# Minibinder mutations against toxin Aah6

The target is toxin Aah6 from Androctonus: GRDGYVVKNGTNCKYSCEIGSEYEYCGPLCKRKNAKTGYCYAFACWCIDVPDDVKLYGDDGTYCSS

The starting 94-residue minibinder is: GVEVVEYNVRGRIVRAPKKKVDQLREMGLNFEALLKAVEWIQETELSEKRKKKPIRHTIREAAKKALSNKGIDDPKELEEFAEELEKLVLGALN

Structure prediction before any mutation:
């Protein structure tokens, strides 16, 4: 698995977050993407051990459009 | 004695000195949110080596924002404040 920012389905946009929301947001979100866990890092959800077939921010550049 | 504030961090009671927490709140720092963020990383099933950097980074980001609220952007002051904040957070959680 890879560590990184997961992106919203069909986009290159990260999931925004605030410090302190990990239990209720980034952790569950990352687990839904089949990552081991995740936390809020630089105001976006950073996931740990994401499966290789899950797209991460940066795989298709850094421009975010819906 | 020393007056404390209590927080419920995922079902666990965490105590910290009220005077220090009040000082942080006046700088715009949400100490409870920081406690929750660090506790989440501490309890993640990762090696202690893999936890160090995210914990330090989380605390440093909170420290930087608090100093920025006071108009302070000096790197030396940031390092000193981040070290003090780290001691307070880890002391409360341990």
């Amino acid at each position: 698995g890879r560590d990184g920012y997961v992106v919203k389905n069909g986009t290159n946009c990260k999931y925004s977050c605030e410090i302190g929301s990990e239990y209720e947001y980034c952790g569950p979100l990352c687990k839904r993407k089949n990552a081991k866990t995740g936390y809020c890092y630089a105001f976006a959800c950073w996931c740990i051990d994401v499966p290789d077939d899950v797209k991460l921010y940066g795989d298709d550049g850094t421009y975010c459009s819906s | 004695g020393v007056e404390v504030v209590e927080y419920n961090v995922r079902g666990r009671i965490v105590r910290a000195p009220k005077k220090k927490v009040d000082q942080l709140r006046e700088m715009g720092l949400n100490f409870e949110a920081l406690l929750k963020a660090v506790e989440w990383i501490q309890e993640t099933e990762l090696s202690e080596k893999r936890k160090k950097k995210p914990i330090r980074h989380t605390i440093r980001e909170a420290a930087k924002k608090a100093l920025s609220n006071k108009g302070i952007d000096d790197p030396k002051e940031l390092e000193e404040f981040a070290e003090e904040l780290e001691k307070l957070v880890l002391g409360a959680l341990n």

All structures and binding effects here are computed predictions, with no experimental measurements behind them.

## A33T

What is the expected effect of A33T on binding? It is expected to diminish it, so the starting design remains the parent, the best design so far. Binder Ala33, in helix 2, grazes target Ile19 and Gly20. Threonine rests against Ile19, but that closer contact does not explain the loss.

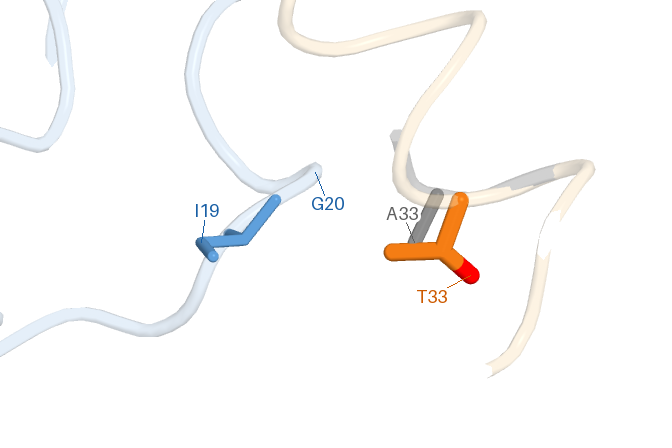
A33T beside target Ile19 and Gly20, with the old side chain gray, the new one orange and target residues blue. Here and below, any dashes link polar atoms that lie close in one sampled model; the description keeps to bonds found in a majority of the models.

## H57F

Can the H57F candidate out-bind the parent? No, it is predicted to fall short. Binder His57, in helix 3, lies against target Tyr41. Phenylalanine offers a ring without histidine's polar nitrogens, which may matter here, though the candidate cannot be placed reliably on the target.

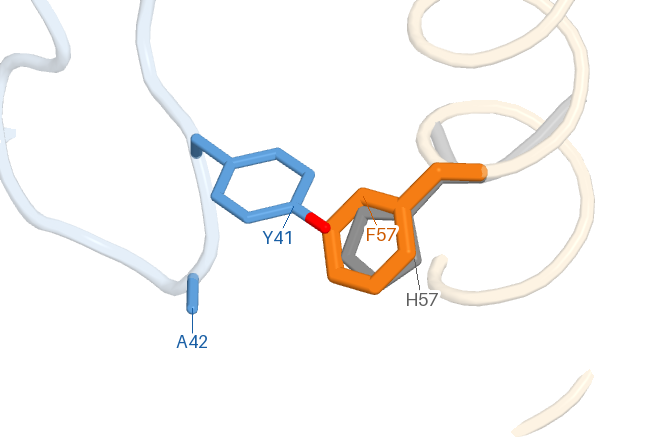
H57F with target Tyr41 and Ala42.

## L34T and A37I

Keep or cut L34T with A37I? Cut; predicted binding is far worse. In helix 2, binder Leu34 brushes target Ile19, while binder Ala37 brushes target Ile19, Gly20 and Glu22. The candidate has no dependable bound structure. Both new side chains are β-branched and could strain the helix, but their effects cannot be separated.

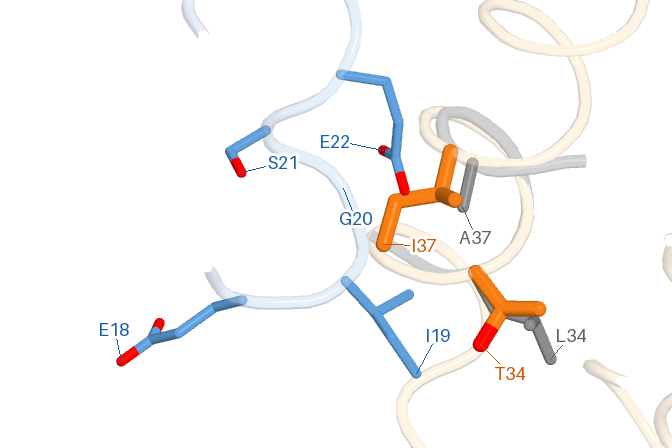
L34T and A37I, overlaid on the parent's pose, with target Glu18 through Glu22.

## A37Q

Is binding worse or better with A37Q? Much worse, as modelled. Glutamine suits helices, yet how this candidate docks is unclear. Like isoleucine, it is larger than the binder's Ala37, suggesting little room beside target Ile19, Gly20 and Glu22.

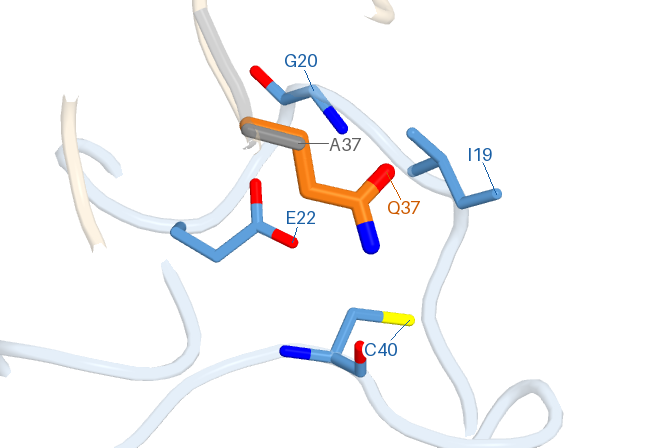
A37Q, overlaid on the parent's pose, with target Ile19, Gly20, Glu22 and Cys40.

## E39Q and K65R

What should E39Q with K65R do to binding? The pair is expected to enhance it, and this candidate becomes the parent. Binder position 39, in helix 2, has no consistent target contact before or after. Neither does binder Lys65 in helix 3, but Arg65 reaches target Phe43, whose ring may suit arginine's flat guanidinium group.

Elsewhere, binder Leu46 gains contact with target Ile48, and binder His57 and Glu61 form hydrogen bonds to target Tyr39 and the Ala42 backbone, respectively. Neither mutation can be credited alone.

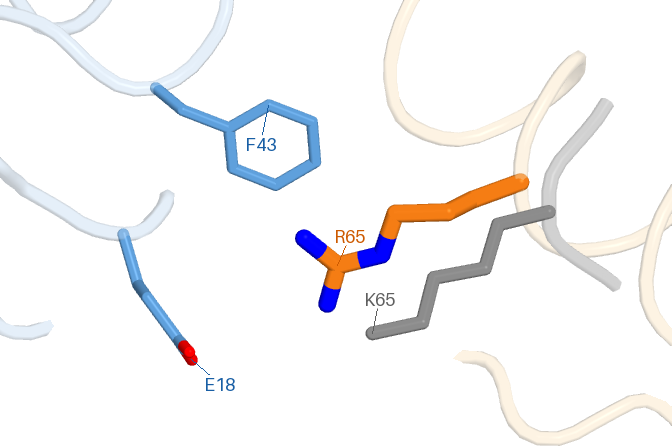
K65R with target Glu18 and Phe43.

## L46K and R50Y

Can L46K with R50Y beat the parent? No, the prediction falls far short. Binder Leu46, in a loop, nestles against target Lys36, Thr37 and Ile48. Binder Arg50, in helix 3, forms salt bridges with target Asp3 and Asp49. The candidate's placement is uncertain: Lys46 might repel target Lys36, and tyrosine cannot make those salt bridges, so either could be responsible.

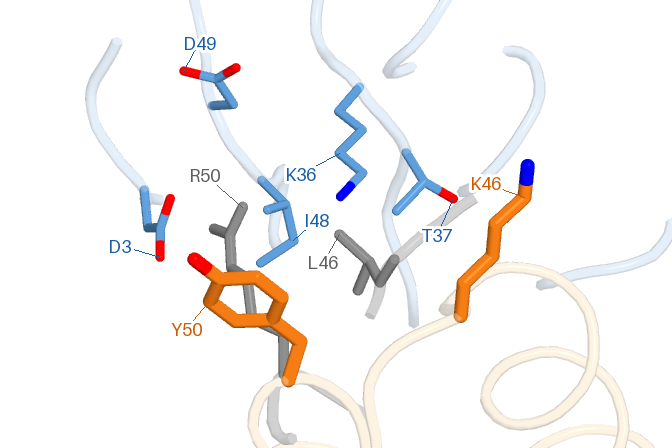
L46K and R50Y with target Asp3, Lys36, Thr37, Ile48 and Asp49.

## L34E

Is L34E one to keep? No; computed binding worsens greatly. Binder Leu34 only skims target Ile19, yet with glutamate no reliable complex emerges. Since the candidate carrying threonine here also fares poorly, the hydrophobic leucine may help support the binder's own fold.

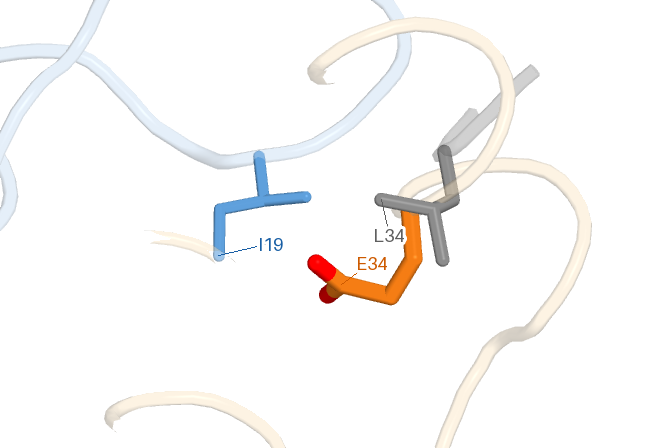
L34E with target Ile19.

## R50N and H57I

Do R50N and H57I make binding worse or better? Far worse, by prediction. Asparagine lacks the charge that binder Arg50 offers target Asp3 and Asp49. Isoleucine lacks both the ring that binder His57 sets against target Tyr41 and its ability to hydrogen-bond to target Tyr39. The bound arrangement is uncertain, and either change could be the cause.

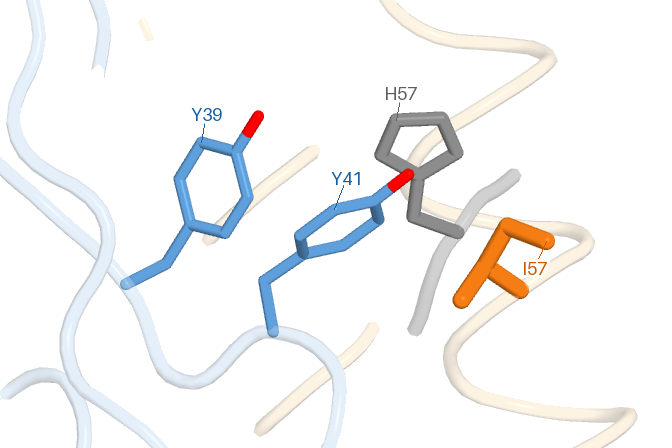
H57I with target Tyr39 and Tyr41.

## W40P

How is W40P expected to affect binding? It is expected to diminish it sharply. Binder Trp40, in helix 2, covers target Tyr23 and Gly27 and hydrogen-bonds to the target's Gly38 backbone. The candidate gives no trustworthy pose. Proline removes the aromatic surface and probably disrupts the helix too.

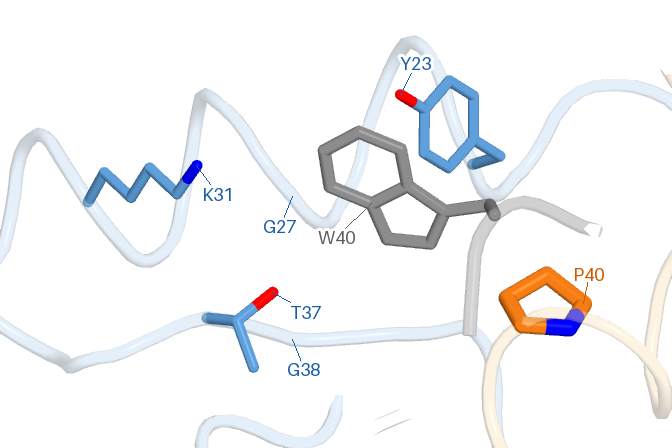
W40P with target Tyr23, Gly27, Lys31, Thr37 and Gly38.

## P54L

Can the P54L candidate outdo the parent? No, it is predicted to trail far behind. At binder position 54 in helix 3, both proline and leucine touch target Tyr39. However, binder Ile41 and His57 lose their contacts with that tyrosine, and binder Glu61 loses its hydrogen bond to target Ala42.

Binder Lys36 gains a salt bridge to target Glu24, and binder Gln39 and Glu43 gain hydrogen bonds to target Tyr23. The bulkier leucine may shift the binder toward that patch at greater cost elsewhere.

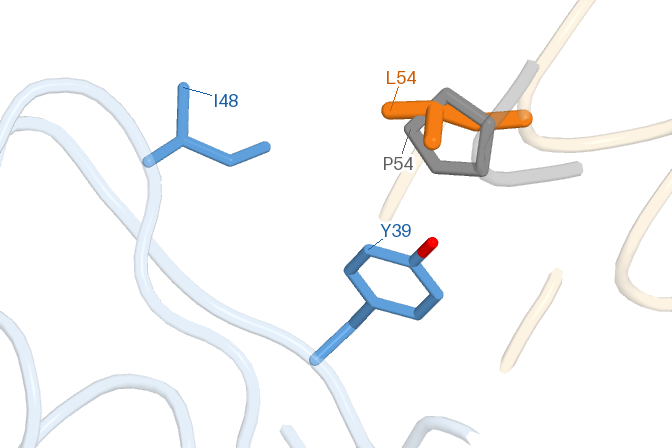
P54L with target Tyr39 and Ile48.

## W40F

What is the call on W40F, keep or cut? Keep; predicted binding improves, making this the parent. Binder Phe40 gives up tryptophan's hydrogen bond to target Gly38, but retains target Tyr23 and Gly27 and adds Glu22. Binder Arg10 and Lys36 gain salt bridges to target Glu24, and binder Gln39 hydrogen-bonds to target Tyr23. A smaller ring may let the two proteins settle closer together.

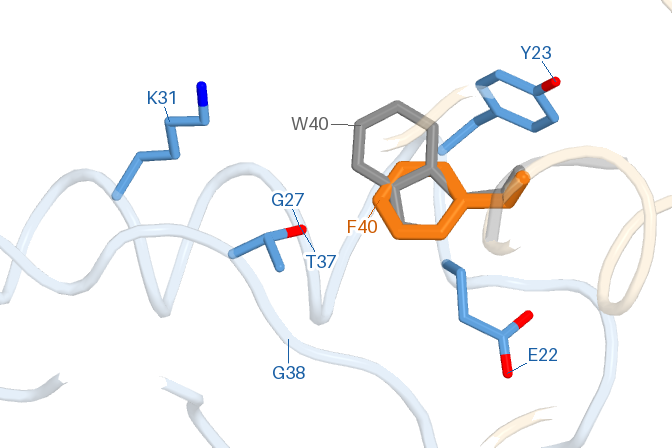
W40F with target Glu22, Tyr23, Gly27, Lys31, Thr37 and Gly38.

## L46I

Is binding better or worse with L46I? Worse, in the prediction. The binder's loop leucine touches target Lys36, Thr37 and Ile48, whereas isoleucine retains only Lys36. The binder's own Lys36 also loses contact with target Tyr23. The two side chains are isomers, so shape probably matters: leucine branches farther from the backbone.

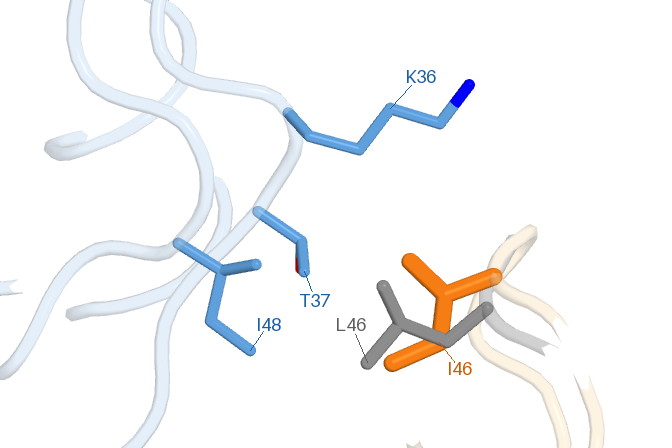
L46I with target Lys36, Thr37 and Ile48.

## E61D

What effect is expected from E61D? Enhanced binding is expected, and this candidate takes over as parent. In helix 3, binder Glu61 now lies against target Ile19 and Ala42. Aspartate instead hydrogen-bonds to the Ala42 backbone, while binder Arg65 gains a salt bridge to target Glu18. The shorter side chain may hold its carboxylate at a better distance from that backbone.

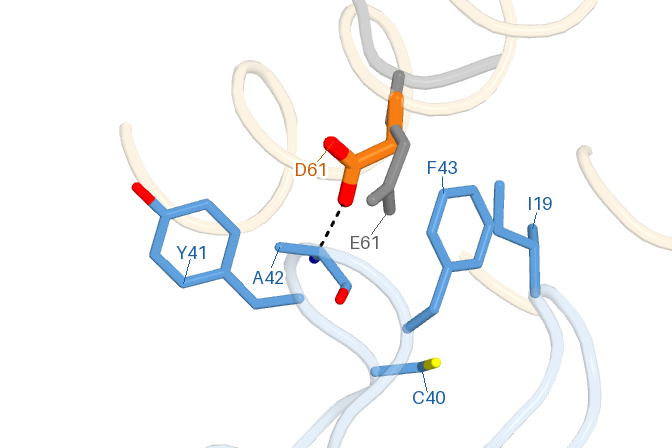
E61D with target Ile19, Cys40, Tyr41, Ala42 and Phe43.

## A33L and R50K

Can A33L with R50K out-bind the parent? No, they are predicted to roughly tie, so the parent stays. Binder Leu33 presses on target Gly20, which alanine only grazes. Binder Lys50 has no lasting target contact, giving up arginine's salt bridge to target Asp49 but also its closeness to the like-charged target Lys36. Binder Glu45 loses its backbone hydrogen bond to that lysine. Gains and losses may cancel.

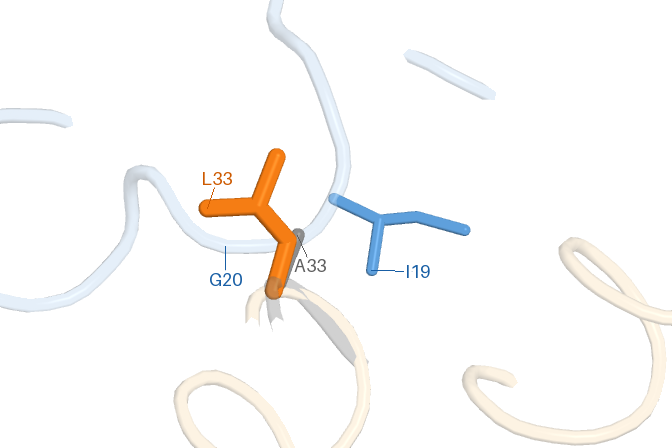
A33L with target Ile19 and Gly20.

## R10Y and Q39K

Keep, cut or indifferent for R10Y with Q39K? Indifferent; modelled binding is about flat, and the parent is retained. In a binder loop, Tyr10 preserves arginine's contact with target Tyr23 but not its salt bridge to target Glu24. Binder Lys39 loses glutamine's light touch on Tyr23. Binder Lys36 and Glu43 also lose their links to this patch. The contacts do not explain why this costs so little.

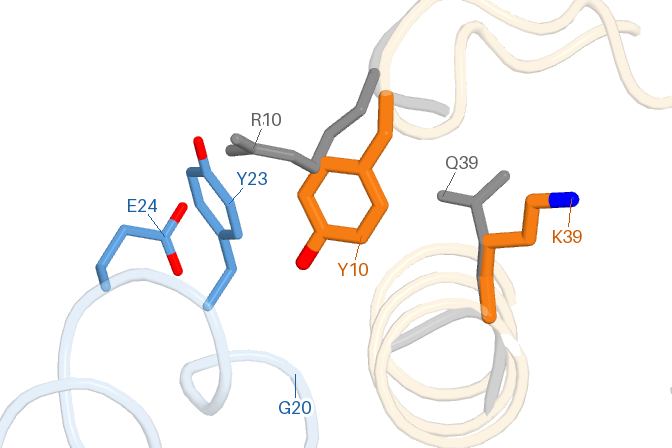
R10Y and Q39K with target Gly20, Tyr23 and Glu24.

## H57R

Is binding worse or better with H57R? It is predicted to be much worse. Binder Arg57 still meets target Tyr41 but lacks histidine's hydrogen bond to target Tyr39. Binder Phe40 loses target Gly27, and binder Thr44 and Leu46 both lose target Thr37. Given the phenylalanine and isoleucine candidates too, this site seems to prefer a compact, polar ring.

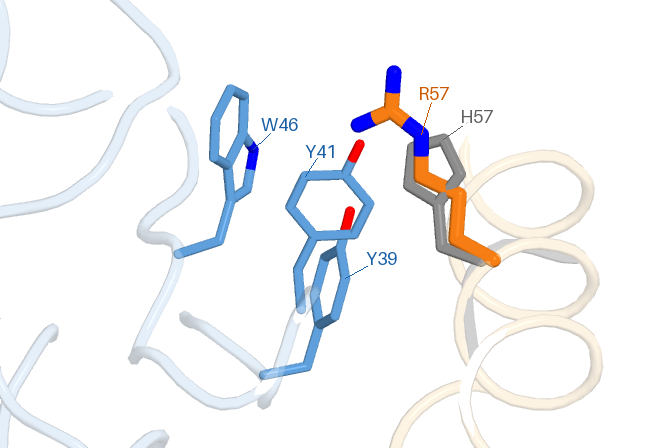
H57R with target Tyr39, Tyr41 and Trp46.

## The resulting design

The best design carries E39Q, W40F, E61D and K65R. It is predicted to bind far better than the starting design, with a confidently modelled interface.

Its sequence is: GVEVVEYNVRGRIVRAPKKKVDQLREMGLNFEALLKAVQFIQETELSEKRKKKPIRHTIRDAAKRALSNKGIDDPKELEEFAEELEKLVLGALN

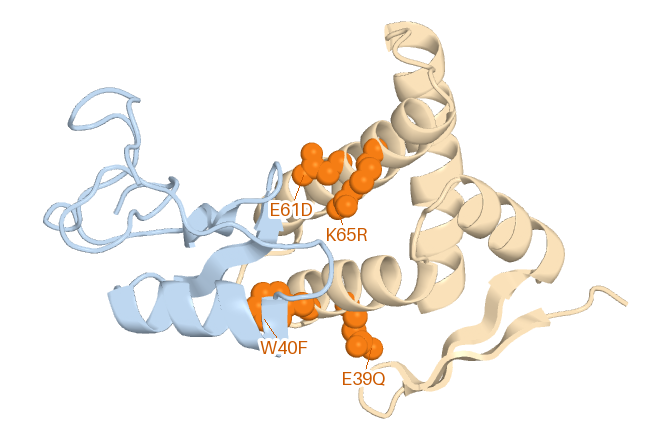
The final complex, with the target pale blue, the binder pale orange and the mutated side chains as orange spheres.

## What Aah6 wants from a binder

Against the target's helix, the predictions favor phenylalanine at binder position 40, covering Glu22, Tyr23 and Gly27. Binder Arg10, Lys36 and Glu43 add polar contacts to target Tyr23 and Glu24, though these appear more dispensable.

Along the target's strands, they favor binder Pro54 and His57, which join Ile41 around target Tyr39 and Tyr41. Binder Leu46 fits target Lys36, Thr37 and Ile48, flanked by hydrogen bonds from binder Thr44 and the Glu45 backbone. At the target's loops, they favor a short acid at binder position 61 for the Ala42 backbone, in a design where Arg65 meets target Glu18 and Phe43. Binder Arg50 pairs with target Asp49, although one candidate with lysine there holds level.

On the binder, the predictions argue against enlarging Ala37, making Leu34 polar, replacing His57, or placing threonine at 33, proline at 40, isoleucine at 46 or leucine at 54.